Q: How can a small protein grip a surface that mixes greasy aromatic and aliphatic side chains with arginines and acids? That is the problem posed by this site on an HTH merR-type domain-containing protein from Actinomycetota, and the starting point is an 89-residue minibinder.

Target: METGDRLLTPGEVAALFRVDPKTVTRWAAAGRISSIRTPGGHRRFRESEVRALLEGDDALDDTSNGNGRVHPTNE

Starting binder: SMSKKFSLRIIRSAARDVRSLIRRLKAEKELTEEKRRKLREYRRFLKKLRKMIKKVKKKPDNAPFDRDLMRELEEIEDIVYTDEEKMNQ

In silico complex, binder last:
């Protein structure tokens, strides 16, 4: 379970959304974006989830099945 | 889609925060000029956030994340966050 799910820092997420890192931290604290914490207490974000939020993902986009992998999502 | 749902979720969250600030400010006994000015500002934010919600709802379900709209939201969130911190002191 290694490919396509790199963990991003708040700064990396902020760069993708083009917002301030403090905004990303606020979203995570409010539960608006999923995050995990490292043993040191820092927030990390799954790249696949972040990009789905950015890219208007839908069933008509043929990139969703790259490498035969299906999103481990639920509706 | 996830992008549209996410945008609505964060805009609605900001609106909820602004409504909370209005309720807290109205609960203060004295009606000062500063209080009136802040109430007008918060009501203006709510109007803007409602327009943003309508704009997002009109987008196609597969529309990508609108960064310009999010920049507008961020400006409101900065003020809301600052004012919440001041009220909590």
């Amino acid at each position: 379970m290694e490919t396509g799910d790199r963990l991003l820092t708040p700064g990396e997420v902020a760069a993708l959304f083009r917002v301030d890192p403090k905004t990303v931290t606020r979203w995570a604290a409010a539960g608006r974006i999923s995050s995990i914490r490292t043993p040191g207490g820092h927030r990390r974000f799954r790249e696949s989830e972040v990009r789905a939020l950015l890219e208007g993902d839908d069933a008509l986009d043929d990139t969703s099945n790259g490498n035969g992998r299906v999103h481990p999502t639920n509706e | 889609s996830m992008s549209k749902k996410f945008s609505l979720r964060i805009i609605r969250s900001a609106a909820r925060d602004v409504r909370s600030l209005i309720r807290r400010l109205k609960a203060e006994k004295e009606l000062t000029e500063e209080k009136r000015r802040k109430l007008r500002e918060y009501r203006r934010f709510l109007k803007k956030l409602r327009k943003m919600i309508k704009k997002v709802k009109k987008k196609p379900d597969n529309a990508p994340f609108d960064r310009d709209l999010m920049r507008e939201l961020e400006e409101i969130e900065d003020i809301v966050y600052t004012d919440e911190e001041k009220m909590n002191q």

A: The binder has to cover nonpolar surface while leaving polar groups with partners. Its helix 1 lies against the target's F17, W27, R32 and L53, and its helix 3 runs past V19, D20, T23 and R26. All structures and outcomes here are computed predictions, untested by experiment. Each trial mutates the reference, meaning the best binder so far.

Q: Is I10M+R16L, both in helix 1, predicted to bind worse than the starting design?

A: Yes, worse. Binder I10 packs against the target's W27 and R32, while binder R16 has no steady contact. The variant has no reliable pose. Flexible methionine may fit less well than branched isoleucine, but the two mutations cannot be separated.

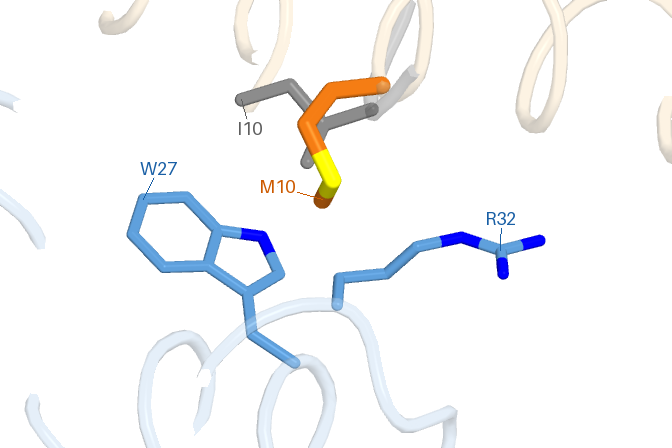
I10M beside target W27 and R32, with the old side chain gray, the new one orange and target residues blue. The close-ups each come from a single predicted structure, whose polar contacts are dashed; only those that persist from model to model count as bonds in the text.

Q: Any predicted binding penalty from S13G, also in helix 1?

A: None; it's a large bonus, and this becomes the reference. Serine hydrogen-bonds to the target's R32 and packs against it, whereas glycine makes the hydrogen bond through its backbone. Glycine usually costs helix stability, but here it may let the arginine come closer to the main chain.

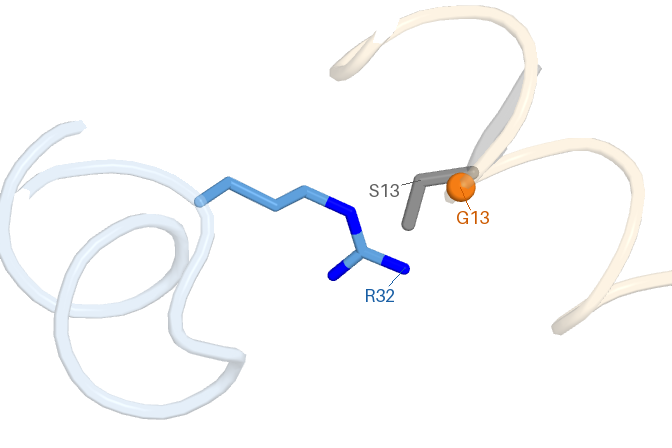
S13G with target R32.

Q: Does E74Y, in helix 3, bind the target more tightly than the reference?

A: No; predicted binding is weaker. The glutamate packs on the target's V19 and T23 and hydrogen-bonds to T23 and the backbone of D20. Tyrosine rests on V19 and D20 but makes neither bond, and binder M70 leaves the target's W27. New contacts elsewhere, including binder E77 with W27, apparently don't compensate.

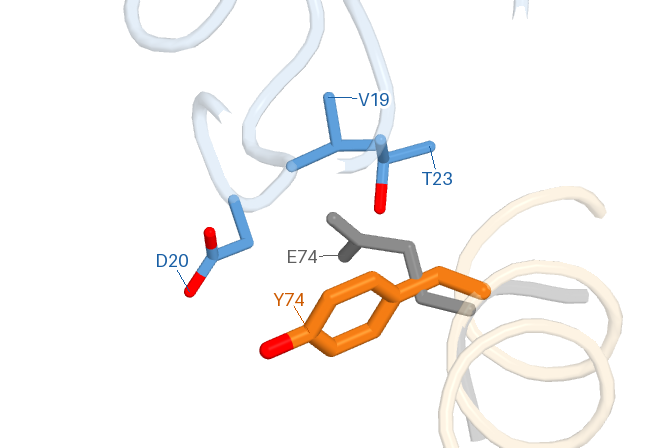
E74Y near target V19, D20 and T23, with the old binder laid onto the new pose.

Q: After D61S+E74K, does the binder bind more or less avidly?

A: Less avidly, the prediction suggests. Binder loop position 61 makes no steady contact either way. K74 keeps only the packing on target V19, and binder D78 loses its salt bridge to target R26. Lysine cannot accept hydrogen bonds as a carboxylate does, so it is the likelier cause.

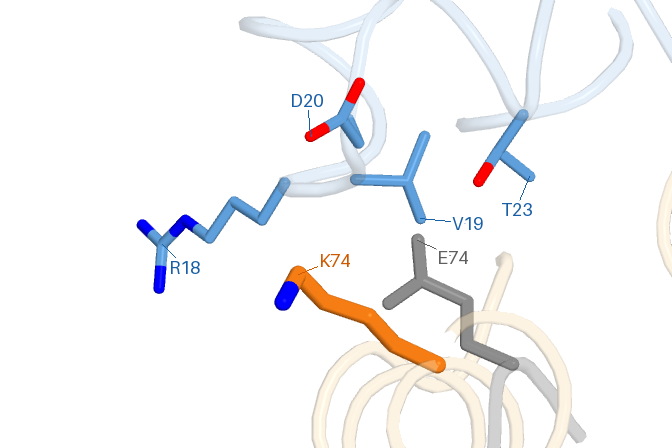
E74K with target R18, V19, D20 and T23.

Q: Is F6Y, in helix 1, expected to be worse at binding than the reference?

A: Yes, far worse. Binder F6 nestles among the target's F17, W27 and L53, and with tyrosine no convincing pose emerges. The added hydroxyl probably finds neither room nor a partner in that nonpolar cluster.

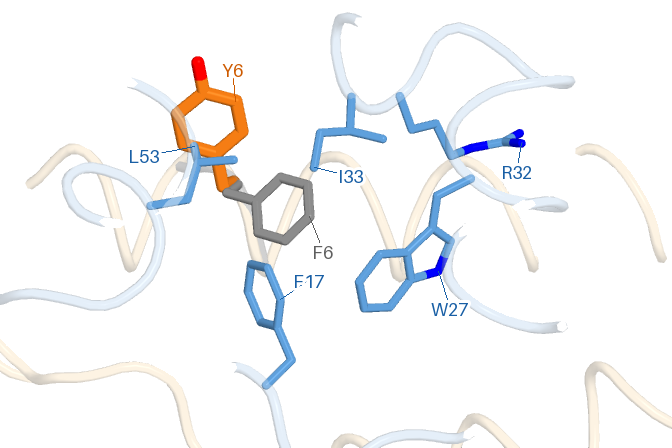
F6Y laid onto the earlier pose, among target F17, W27, R32, I33 and L53.

Q: Any penalty from D61M+E74Y?

A: Yes, a predicted penalty. Binder position 61 still has no steady contact, and Y74 again touches the target's V19 and D20 without glutamate's hydrogen bonds. Target R26 trades binder D78 for binder D17 and E84, and binder E77 bonds to target W27. Since E74Y also loses on its own, it could account for the result.

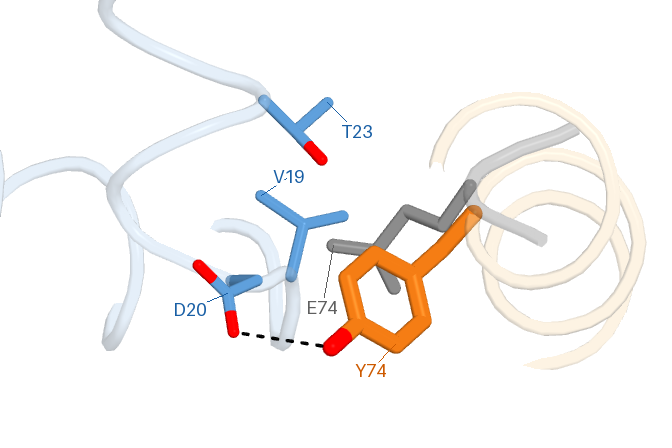
E74Y beside target V19, D20 and T23.

Q: Does E77R, in helix 3, give tighter binding in the model?

A: No; binding is weaker. The glutamate only grazes the target's T23, R26 and W27, while arginine puts a positive charge near R26, which probably repels it. The binder also loses its D17 salt bridge to target R32 and its M70 packing on target W27.

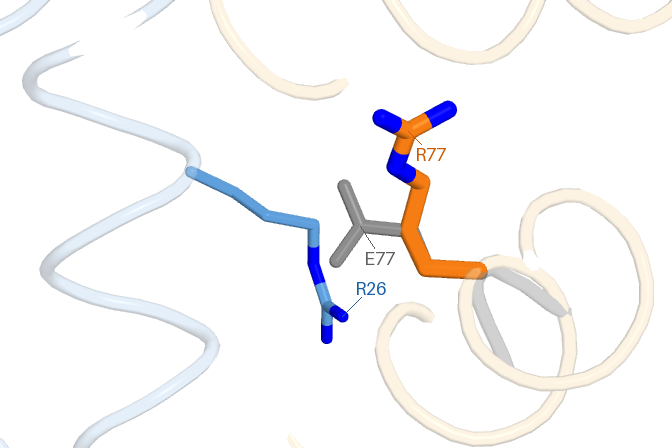
E77R near target R26, with the old binder laid onto the new pose.

Q: With L69M, in helix 3, is binding more or less avid?

A: More avid, by prediction, so L69M joins S13G in the reference. Neither side chain touches the target steadily. Elsewhere, binder M2 gains packing on target F17, binder S3 a backbone hydrogen bond with target L53, and binder E77 a hydrogen bond to target W27, while binder F65 lets go of the target's F17 and L54. The binder may settle differently, but the contacts don't show why.

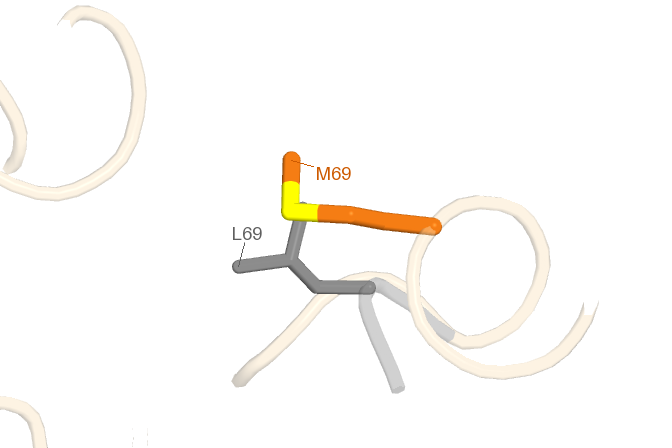
L69M, with no target residue close enough to draw.

Q: Is E77I+Y81F, both in helix 3, predicted to bind worse than the reference?

A: No, it's better, and both mutations are carried forward. In the reference, binder E77 hydrogen-bonds to target W27 and forms a salt bridge with target R32. Isoleucine gives those up to pack on target R26, and F81 packs on R26 as tyrosine does. Arginine's long stem and flat end may suit nonpolar neighbors, though neither mutation can be credited alone.

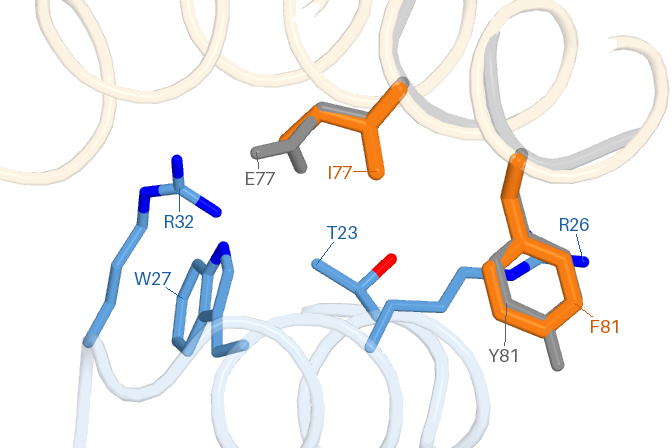
E77I+Y81F with target T23, R26, W27 and R32.

Q: Any predicted cost to binding from E75K, in helix 3?

A: None, and no bonus either, so the reference stays. Neither residue makes a steady target contact, and the only gain is binder D78 packing on target R26. Reversing a charge seems to matter little at a position off the interface.

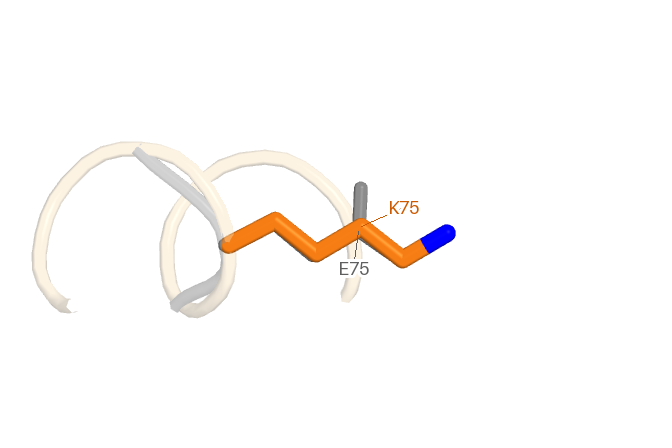
E75K, with the old binder laid onto the new pose and no target residue near enough to draw.

Q: Does E74F bind more tightly than the reference?

A: No; predicted binding is much weaker. Phenylalanine cannot make the glutamate's hydrogen bonds to target T23 and the D20 backbone, and the binder's placement becomes uncertain. Nonpolar bulk appears to be no substitute for those bonds.

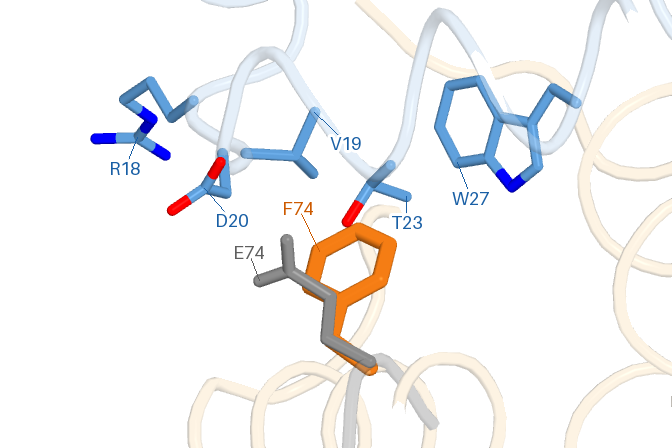
E74F laid onto the earlier pose, near target R18, V19, D20, T23 and W27.

Q: After F81A, is the modelled binding more or less avid?

A: Far less avid, it seems. Alanine still touches the target's R26, so the contact partner is the same. A methyl group covers much less of an arginine than a ring does, which plausibly explains the drop.

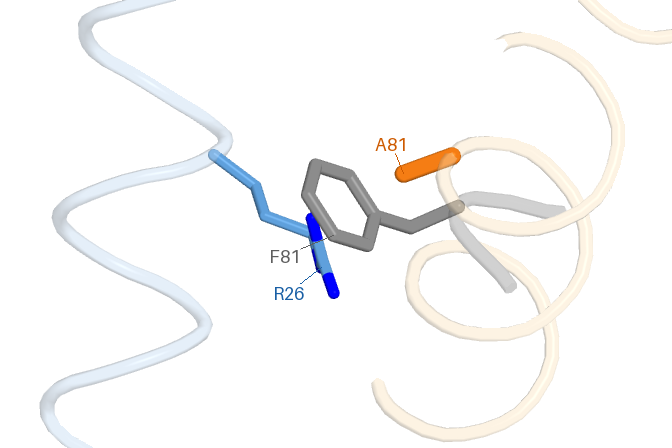
F81A with target R26.

Q: Is F6S worse at binding than the reference?

A: Yes, it is predicted to be far worse. The ring that packs on the target's F17, W27 and L53 is gone, and no dependable pose remains. Small, polar serine would presumably leave that patch uncovered.

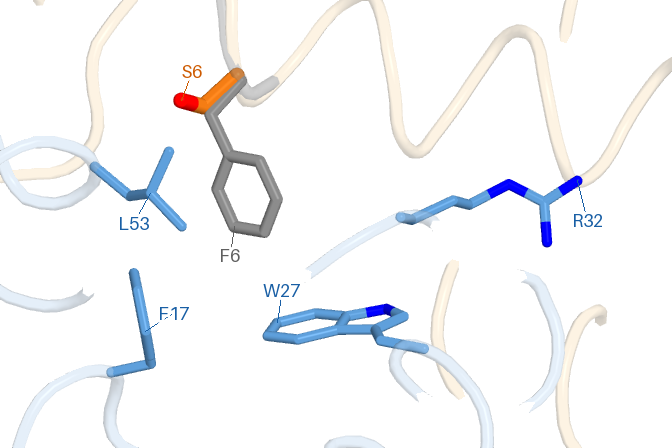
F6S laid onto the earlier pose, with target F17, W27, R32 and L53.

Q: Any binding penalty from F6N?

A: Yes, a large predicted one, again without a trustworthy pose. Asparagine is bigger than serine, but it offers a polar amide to the same greasy target residues. Together with tyrosine and serine, it suggests that this position needs both the right size and a nonpolar surface.

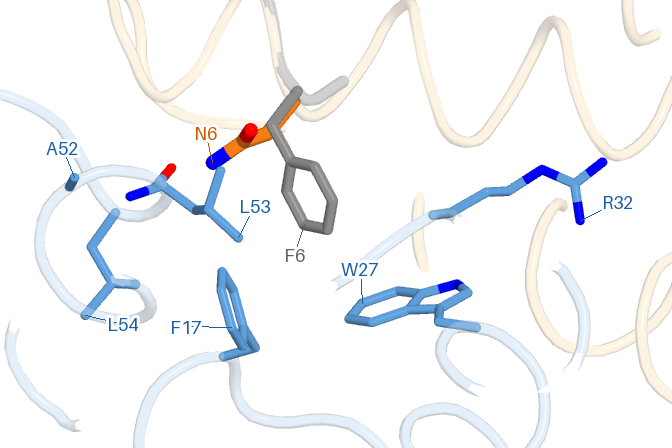
F6N laid onto the earlier pose, among target F17, W27, R32, A52, L53 and L54.

Q: Is E74R+F81Y expected to bind more tightly?

A: No; binding is much weaker, and the pose is too uncertain to read new contacts from. Arginine removes the carboxylate that bonds to the target's D20 backbone and T23. Tyrosine at binder position 81 packs on target R26 in earlier designs, so suspicion falls mainly on E74R, though it is not tested alone.

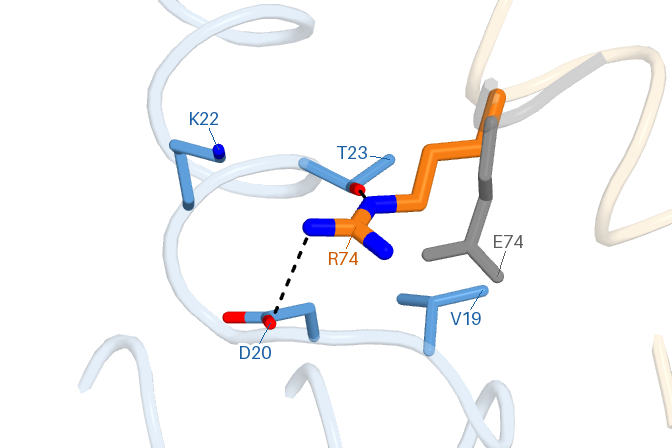
E74R with target V19, D20, K22 and T23.

Q: After S1K+E74D, does the binder bind more or less avidly?

A: Far less avidly, according to the prediction. Binder S1, at the chain's tip, only brushes the target's L54 and E55, and the variant has no well-defined pose. Aspartate keeps the charge of binder E74 but is one carbon shorter, so it may not reach target T23 and the D20 backbone. S1K could also contribute.

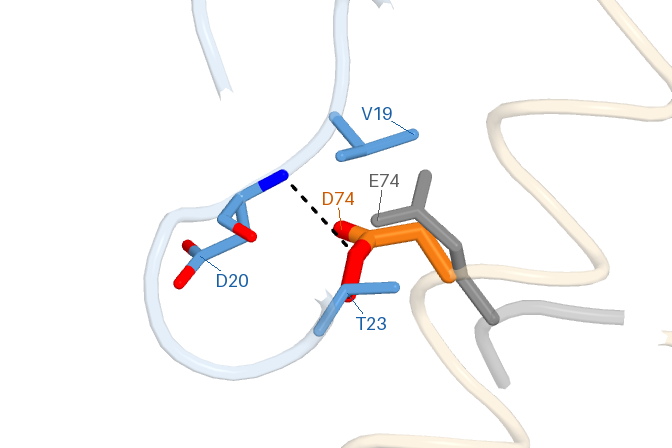
E74D near target V19, D20 and T23.

Q: Which design is best overall?

A: The one carrying S13G+L69M+E77I+Y81F. It is predicted to bind far better than the start, and its interface is modelled with confidence.

Final binder: SMSKKFSLRIIRGAARDVRSLIRRLKAEKELTEEKRRKLREYRRFLKKLRKMIKKVKKKPDNAPFDRDMMRELEEIIDIVFTDEEKMNQ

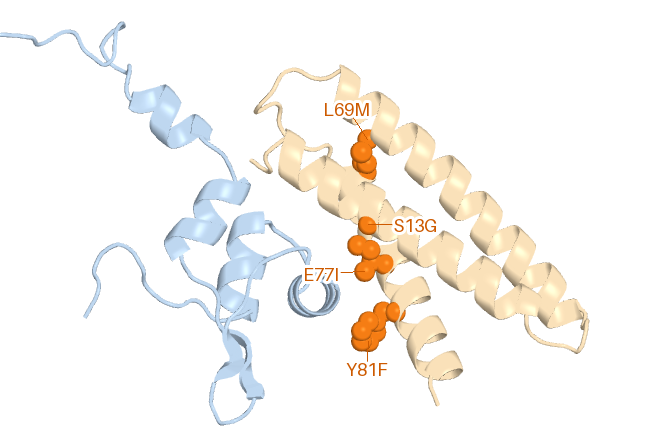
The whole final complex, with the target pale blue, the binder pale orange and side chains that differ from the start as orange spheres.

Q: What does this target want from a binder?

A: On binder helix 1, the predictions favor phenylalanine at 6 against the target's F17, W27 and L53, and glycine at 13, whose backbone bonds to target R32. Binder R9, I10 and D17 surround that arginine, with I10 also packing on target W27.

On helix 3, they favor glutamate at 74, apparently for both its reach and its hydrogen bonds to target T23 and the D20 backbone. Target R26 is best met by an aromatic ring at binder 81, with isoleucine at 77 and the D78 salt bridge alongside. Methionine at 69 helps, seemingly indirectly, and 75 tolerates either charge.

They disfavor polar groups at binder position 6, a positive charge at 77 and a tiny side chain at 81. Every variant that replaces E74, whether with an aromatic, a base or a shorter acid, is predicted to bind worse.